The target is the flagellar assembly protein FliW from Micrococcales.

Target sequence: MTAITFVTPPPGLDARRFELLAEDDDGVYTLAALDAPGVEMLVLTPTRWVPDYAPAIPAADLDRIGAGDEEPVLLVVANARHGAVSVNLVAPVLVHPDTGAAVQAILEGQGHELRRELAPA

Starting nanobody, numbered sequentially along the chain: QVQLVESGGGLVQAGGSLRLSCAVSGRTSDIKATGWFRQAPGKEREFVATISGSGRIPLYADSVKGRFTISRDTAKNMVFLQMNSLKIEDTALYYCAVSRRGFILYAFYPEGYDYWGQGTQVTVSS

Computed backbone of the complex, before any changes:
């Protein structure tokens, strides 16, 4: 399990410290708050689940987690609705690969889907 | 190589509660999801709820969200469906099913489940 600390709490949450818990499927994780029992998010790695996702990460967001020129780890939040799992491609979670510092970025003006449904091939 | 035995079905008045159990045995090490489906007479088998192999991620059909709770006891290889605020429309044969294929893409479809139990009847009366 990996410790993740948000620089600022994700929108709508009053928690900054999380653990990333691997699920049995590759690239599927539970992001569970350490200080708020029951506060959890389902997150997926986009390289596994949305391979065409190529967001432009603003330098300001990289600076917030101290990444500089390093590539952040990307996670996308998933929800189940209407008989499908969908992912939020507008607001990825950026994680510093070494420190676990994280931020939820809002990618304005890039044309990403707020609810991208995942479907069997 | 996986055996599923459902129990806990029965007759209950509308507004009441039942708890279904699914005992899973055999080769269980690579199970990715265990779920519940139901089939009413004259209808297709429909998704009710599923839970990830870890027991951390439940998913629900919209029609049962807020009324049903799925949970897993990993030590006993048991999966439970707590059904509250039951409605006449919940009357069906309830099946437990196991998937080895995947949780994210296949959880909502019967075709994503590899092994099935014989079913337990739930009847909700007015």
């Amino acid at each position: 399990m990996t410790a993740i600390t948000f620089v600022t709490p994700p929108p709508g949450l009053d928690a900054r410290r999380f653990e990333l818990l691997a699920e049995d499927d590759d690239g599927v994780y539970t992001l569970a708050a350490l200080d708020a029992p029951g506060v959890e998010m389902l997150v997926l790695t986009p390289t596994r689940w949305v391979p065409d996702y190529a967001p432009a990460i603003p330098a300001a967001d990289l600076d917030r987690i101290g990444a500089g020129d390093e590539e952040p780890v990307l996670l996308v939040v998933a929800n189940a609705r209407h008989g499908a799992v969908s992912v939020n491609l507008v607001a990825p979670v950026l994680v510093h690969p070494d420190t676990g510092a994280a931020v939820q970025a809002i990618l304005e003006g890039q044309g990403h889907e707020l609810r991208r449904e995942l479907a069997p091939a | 190589q996986v055996q599923l035995v459902e129990s806990g079905g029965g007759l209950v008045q509308a507004g009441g509660s039942l708890r279904l159990s699914c005992a899973v045995s055999g080769r269980t090490s690579d199970i990715k999801a265990t779920g519940w489906f139901r089939q009413a007479p004259g209808k297709e088998r429909e998704f009710v709820a599923t839970i990830s192999g870890s027991g951390r991620i439940p998913l629900y059909a919209d029609s049962v969200k807020g009324r049903f709770t799925i949970s897993r006891d990993t030590a006993k290889n048991m999966v439970f469906l707590q059904m509250n605020s039951l409605k006449i429309e919940d009357t069906a044969l309830y099946y437990c099913a196991v998937s080895r294929r995947g949780f994210i893409l296949y959880a909502f479809y019967p075709e994503g489940y590899d092994y099935w139990g014989q079913g337990t009847q739930v009847t909700v009366s007015s």

Every structure and change in binding described here is predicted by computation rather than measured.

Q: What happens when the binder takes three swaps: lysine 32 to aspartate, serine 54 to asparagine and tyrosine 106 to alanine?

A: The variant is predicted to bind far worse, and no reliable complex emerges. In the starting design, Lys32 forms a salt bridge with target Asp25, Ser54 hydrogen-bonds to target Glu23, and Tyr106 rests on target Pro120. Aspartate would face a like charge and alanine gives up a ring, though no single swap can be blamed.

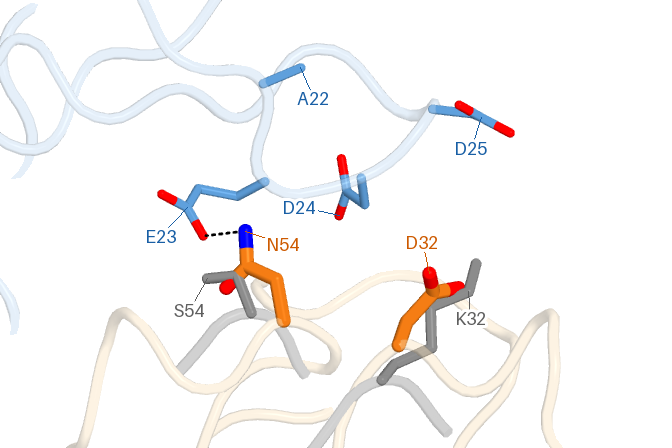
Serine 54 to asparagine and lysine 32 to aspartate near target Glu23 and Asp25, with old side chains gray, new ones orange and target residues blue. Each close-up shows one of several predicted models, with close polar atoms joined by dashes; the discussion ignores those that don't recur across predictions.

Q: What about glycine 102 to isoleucine, in CDR3?

A: This swap is computed to be favorable and gives the new baseline. Glycine only grazes target Asp25, whereas isoleucine packs against both Asp25 and Trp49. Covering that tryptophan with a hydrophobic side chain probably outweighs the contact lost between binder Leu105 and target Pro120.

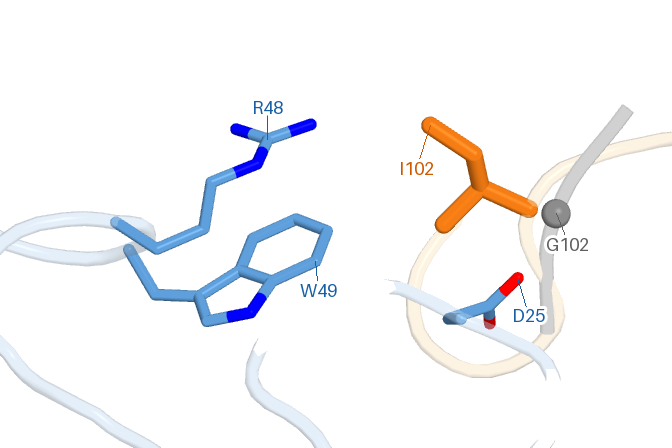
Glycine 102 to isoleucine, with target Asp25, Arg48 and Trp49.

Q: How does CDR2 respond to serine 52 to isoleucine with arginine 56 to phenylalanine?

A: Predicted binding is far worse, with no dependable placement of the binder. Ser52 only brushes target Glu23, but Arg56 forms a salt bridge with it, hydrogen-bonds to the Ala22 backbone and lies against Leu21 and Thr30. Phenylalanine can supply neither polar bond, a likely cost, although the two swaps are not separated.

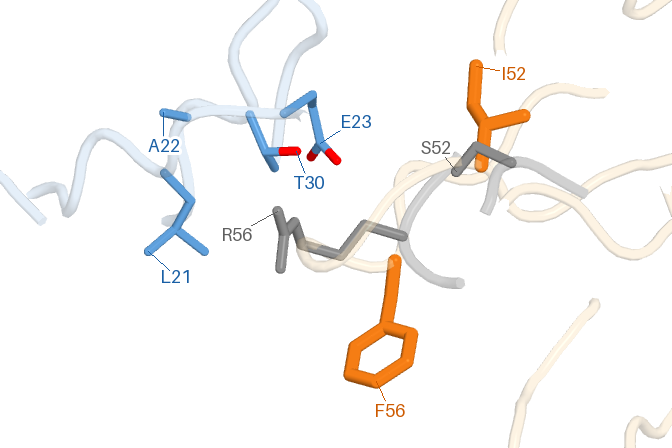
Arginine 56 to phenylalanine and serine 52 to isoleucine, with target Leu21, Ala22, Glu23 and Thr30.

Q: What does phenylalanine 108 to methionine do in CDR3?

A: It is computed to be strongly unfavorable, and the docking becomes uncertain. Phe108 lies across target Ala80, Gly83 and Ala84. Such small residues leave a shallow surface that presumably suits a flat, rigid ring better than a flexible chain.

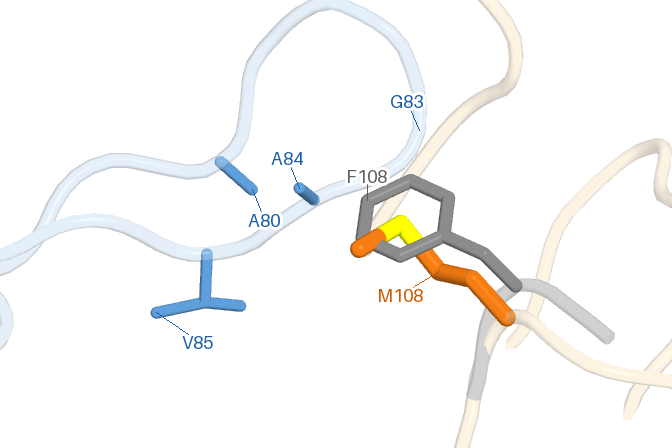
Phenylalanine 108 to methionine, with target Ala80, Gly83, Ala84 and Val85.

Q: Suppose we combine serine 52 to asparagine, glycine 53 to serine and tyrosine 109 to leucine?

A: The variant is predicted to bind better, and all three swaps join the baseline. Two glancing contacts become hydrogen bonds, from binder Asn52 to target Glu23 and from binder Ser53 to target Asp24. Leu109 keeps the tyrosine's contact with target Pro120. Hydrogen-bond donors suit this acidic loop, but the credit belongs to the set.

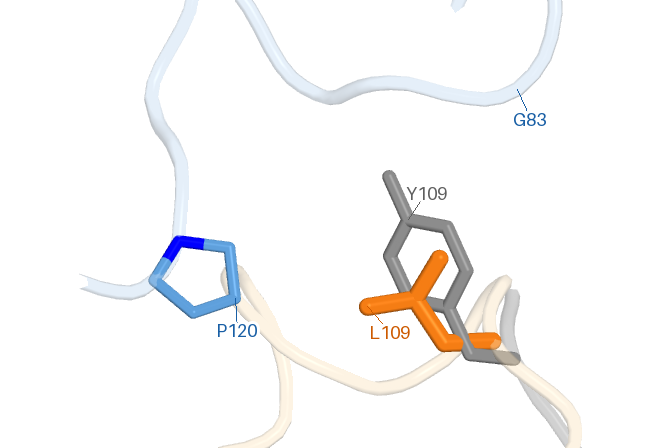
Tyrosine 109 to leucine, with target Gly83 and Pro120.

Q: What follows from leucine 59 to tryptophan, in CDR2?

A: The prediction is worse binding. Leucine hardly reaches target Ala80, while tryptophan packs on Ala80 and Val85. However, binder Lys32 loses its salt bridge to target Asp25, and binder Arg56 and Ile57 part from target Thr30 and Leu42, respectively. The bulky ring may shift the binder away from more valuable contacts.

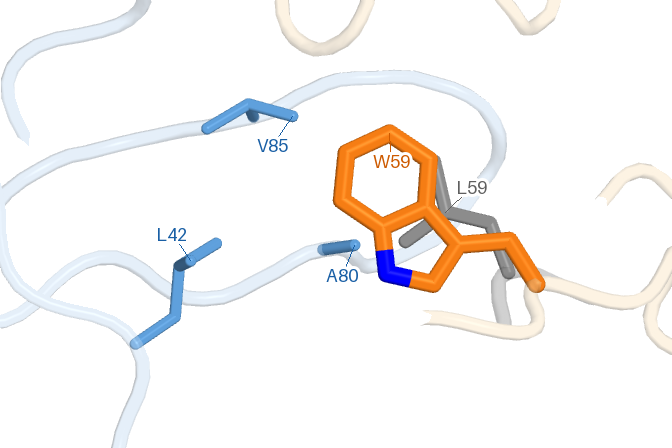
Leucine 59 to tryptophan, with target Leu42, Ala80 and Val85.

Q: How does CDR3 take isoleucine 102 to threonine, leucine 105 to arginine and leucine 109 to methionine?

A: Together they are computed to be highly unfavorable. Thr102 stays on target Trp49 and adds a hydrogen bond to Asp26, and Met109 stays on target Pro120. Arg105 keeps Trp49 but trades the target's Leu118 and Ala119 for Pro120, bringing charge to a nonpolar patch. Binder Ser53 and the Phe103 backbone lose their hydrogen bonds to target Asp24 and Asp25, and binder Tyr106 leaves Pro120. The damage cannot be assigned to one swap.

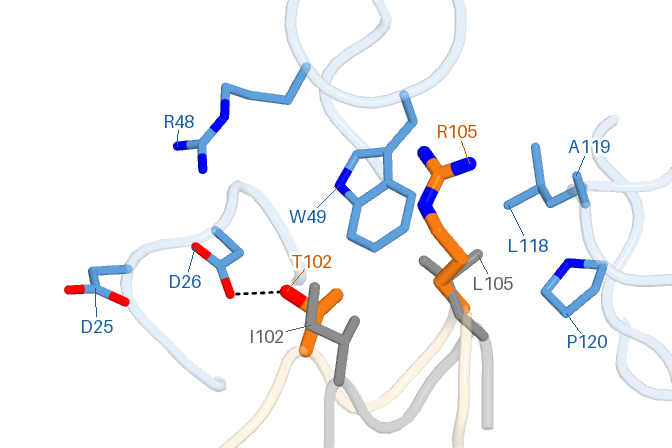
Leucine 105 to arginine and isoleucine 102 to threonine, with target Asp26, Trp49, Leu118, Ala119 and Pro120.

Q: And arginine 100 to aspartate, also in CDR3?

A: Predicted binding is about the same, so the baseline stands. Neither side chain makes lasting contact with the target, which probably explains why even a charge reversal matters so little.

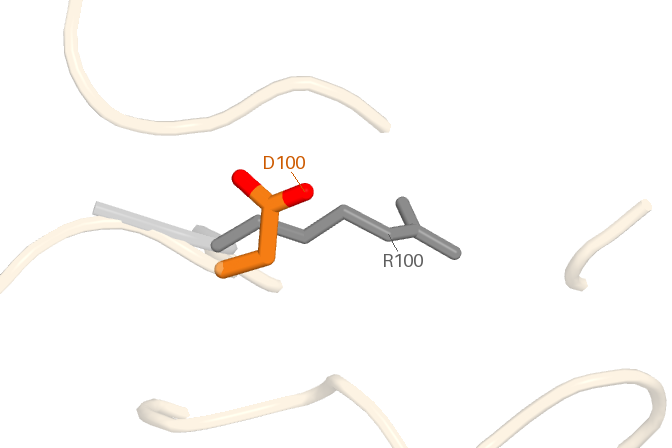
Arginine 100 to aspartate, with no target residue near enough to draw.

Q: What comes of pairing isoleucine 57 to leucine with isoleucine 102 to arginine?

A: The pair is predicted to bind worse. Leu57 preserves the packing on target Glu23 and Leu42. Arg102 remains on target Trp49 and gains a salt bridge to Asp26, but sits near the target's positively charged Arg48. The binder also loses the Lys32 salt bridge, the Ser53 hydrogen bond and Arg56's contact with target Thr30. Repulsion and these losses may outweigh the new ion pair.

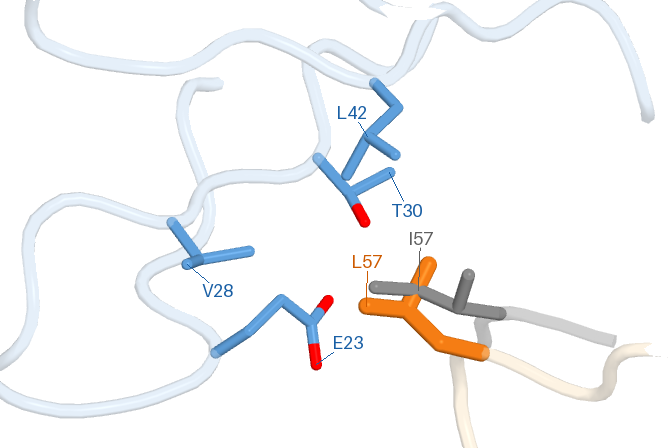
Isoleucine 57 to leucine, with target Glu23, Val28, Thr30 and Leu42.

Q: What is the effect of leucine 105 to phenylalanine alone?

A: The swap is computed to be very unfavorable. The ring keeps leucine's contacts with target Trp49, Leu118 and Ala119 and adds Pro120. Yet binder Phe108 loses target Ala80, and binder Leu109 loses Pro120. The larger side chain seems to gain its contact at the expense of its CDR3 neighbors.

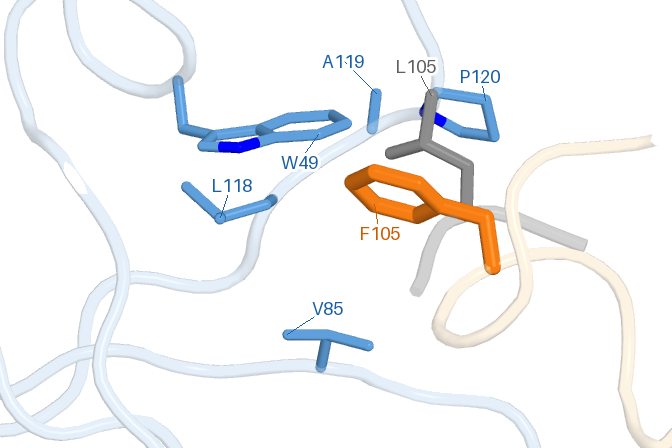
Leucine 105 to phenylalanine, with target Trp49, Leu118, Ala119 and Pro120.

Q: And leucine 105 to valine?

A: This variant is also predicted to bind far worse. Valine touches target Trp49 and Pro120 but no longer reaches Leu118 or Ala119. Binder Lys32, Ser53 and Phe103 all lose their polar bonds to the target's acidic loop. With larger, smaller and charged replacements all faring badly, leucine's particular shape appears to matter.

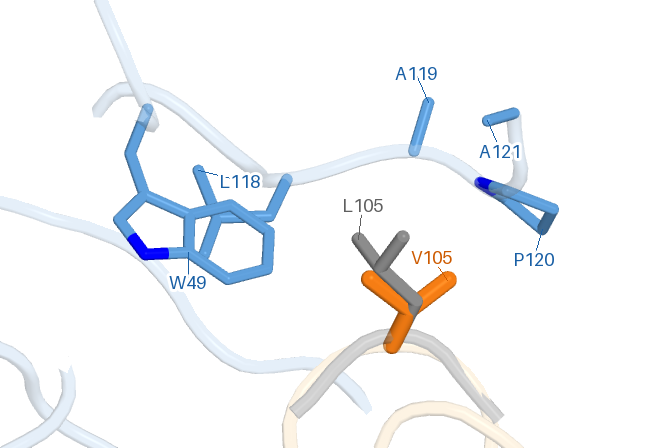
Leucine 105 to valine, with target Trp49, Leu118, Ala119 and Pro120.

Q: Next door, what does tyrosine 106 to glutamine change?

A: Computed binding becomes much worse. Tyrosine packs on target Pro120, while glutamine finds no stable partner. Binder Lys32 gains a salt bridge to target Asp26, but binder Ser53 and Phe103 lose their hydrogen bonds, and binder Ile104 slips off target Leu44. Aromatic rings stack well on proline, and this one may steady the whole loop.

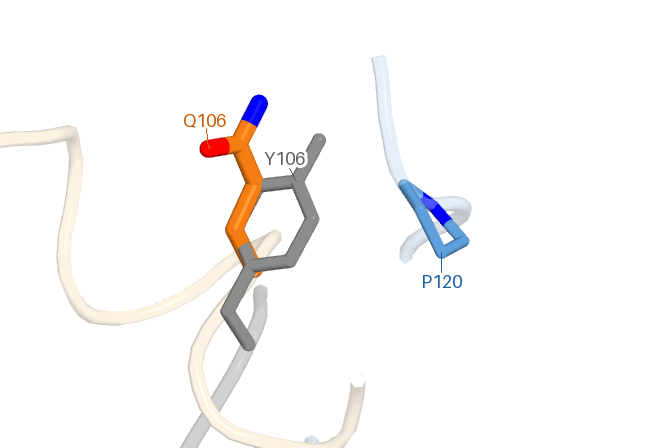
Tyrosine 106 to glutamine, with target Pro120.

Q: What if threonine 28 to proline and isoleucine 31 to asparagine, in CDR1, accompany isoleucine 102 to glycine?

A: The combination is computed to be unfavorable. Neither CDR1 position holds a contact with the target before or after. Gly102 gives up target Trp49 and merely skims Asp25. Since this undoes a swap that helped by itself, it is the likeliest cause, though CDR1 may contribute.

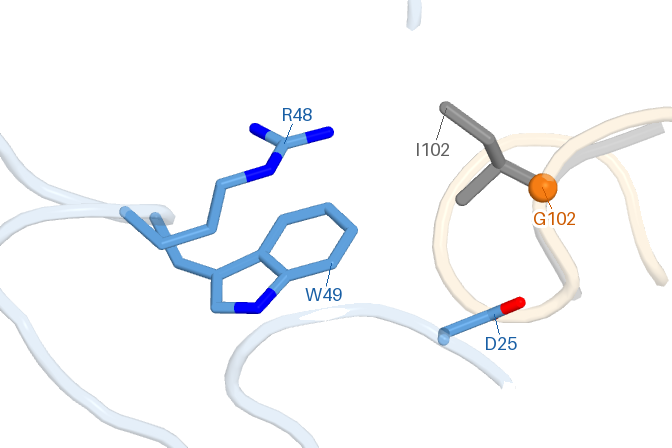
Isoleucine 102 to glycine, with target Asp25, Arg48 and Trp49.

Q: How does the binder fare with tyrosine 106 to tryptophan and proline 110 to valine?

A: It is predicted to bind better, and both swaps enter the baseline. Trp106 packs on target Pro120 as tyrosine does, position 110 makes no persistent contact either way, and binder Ser53 loses its hydrogen bond to target Asp24. The contacts alone do not explain the gain. A broader ring or a loop freed of proline could be responsible.

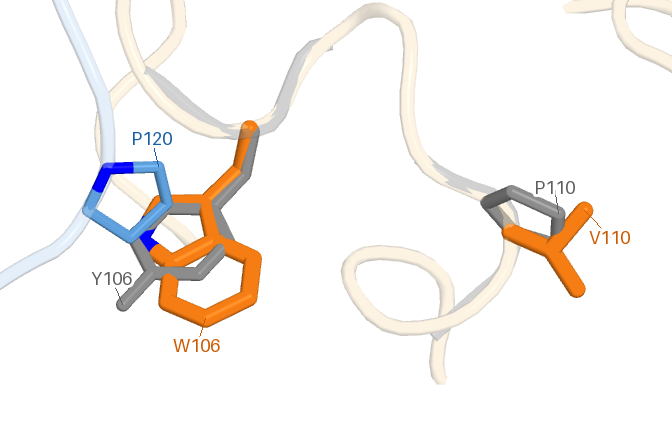
Tyrosine 106 to tryptophan and proline 110 to valine, with target Pro120.

Q: What about alanine 33 to glycine, in CDR1, together with leucine 59 to tryptophan?

A: Worse binding is predicted. Position 33 stays clear of steady target contact, while Trp59 again reaches target Ala80 and Val85. Binder Arg56 gains packing on target Glu23, but binder Lys32, Ile102 and Phe103 all lose their interactions with target Asp25. As before, bulk at 59 seems to loosen the hold on the acidic loop.

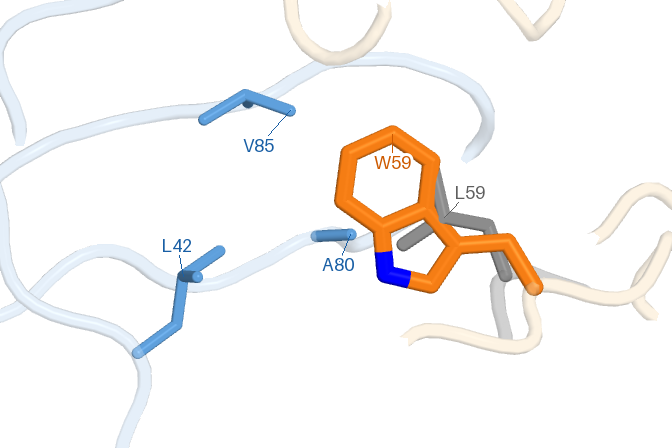
Leucine 59 to tryptophan, with target Leu42, Ala80 and Val85.

Q: What results from serine 53 to glutamine, arginine 56 to tyrosine and isoleucine 104 to valine?

A: These swaps are computed to be severely unfavorable, and no trustworthy binding arrangement is found. Ser53 has only a faint contact with target Asp24, but Arg56 supplies a salt bridge to target Glu23, and Ile104 nestles among target Val28, Leu44, Trp49 and Val85. Tyrosine removes the charge and valine may underfill that hydrophobic site, so either could be costly.

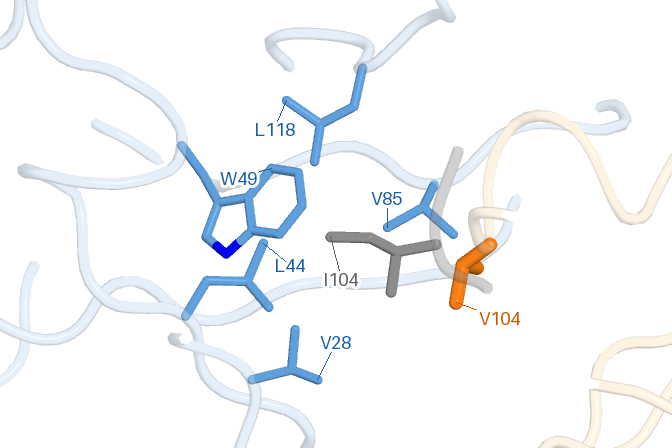
Isoleucine 104 to valine, with the variant laid onto the earlier design's pose, beside target Val28, Leu44, Trp49, Val85 and Leu118.

The best design overall is the baseline carrying Asn52, Ser53, Ile102, Trp106, Leu109 and Val110. It is predicted to bind far better than the starting nanobody, with a confidently modelled interface.

Its sequence: QVQLVESGGGLVQAGGSLRLSCAVSGRTSDIKATGWFRQAPGKEREFVATINSSGRIPLYADSVKGRFTISRDTAKNMVFLQMNSLKIEDTALYYCAVSRRIFILWAFLVEGYDYWGQGTQVTVSS

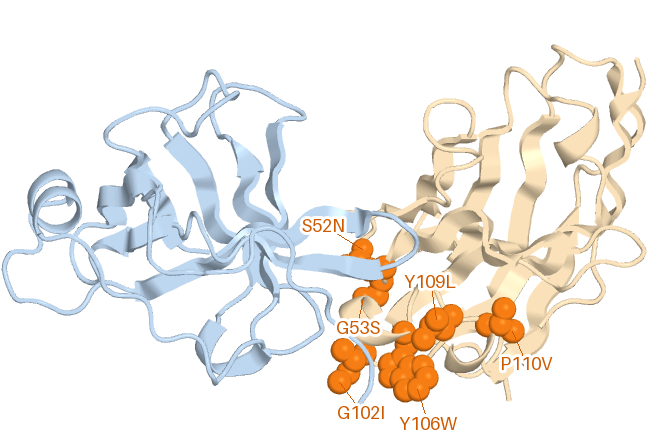
The whole final complex, with the target pale blue, the binder pale orange and side chains that differ from the start as orange spheres.

So what does FliW want from a binder? At its acidic loop, Glu23 to Asp25, the predictions favor positive charges and hydrogen-bond donors. Binder Lys32 and the Phe103 backbone engage Asp25, while Asn52, Ser54 and Arg56 converge on Glu23, with Ile57 packed alongside. Elsewhere, binder Asp62 hydrogen-bonds to target His82, though that position is untested.

On the target's nonpolar surface, the predictions favor closely fitted hydrophobic side chains from CDR3. That means isoleucine at 102 against Trp49, isoleucine at 104 among Val28, Leu44, Trp49 and Val85, and leucine at 105 between Trp49 and Leu118 to Pro120. An aromatic ring at 106 and leucine at 109 cover Pro120, and phenylalanine at 108 spans Ala80, Gly83 and Ala84.

The clearest things to avoid, by these predictions, are tryptophan at binder position 59, resizing Leu105 and removing the ring at 106 or 108. Aspartate at 32, an aromatic at 56 and polar residues at 102 also look unfavorable, though they appear only alongside other swaps. An added contact is a poor bargain when it disturbs those already holding the two surfaces together.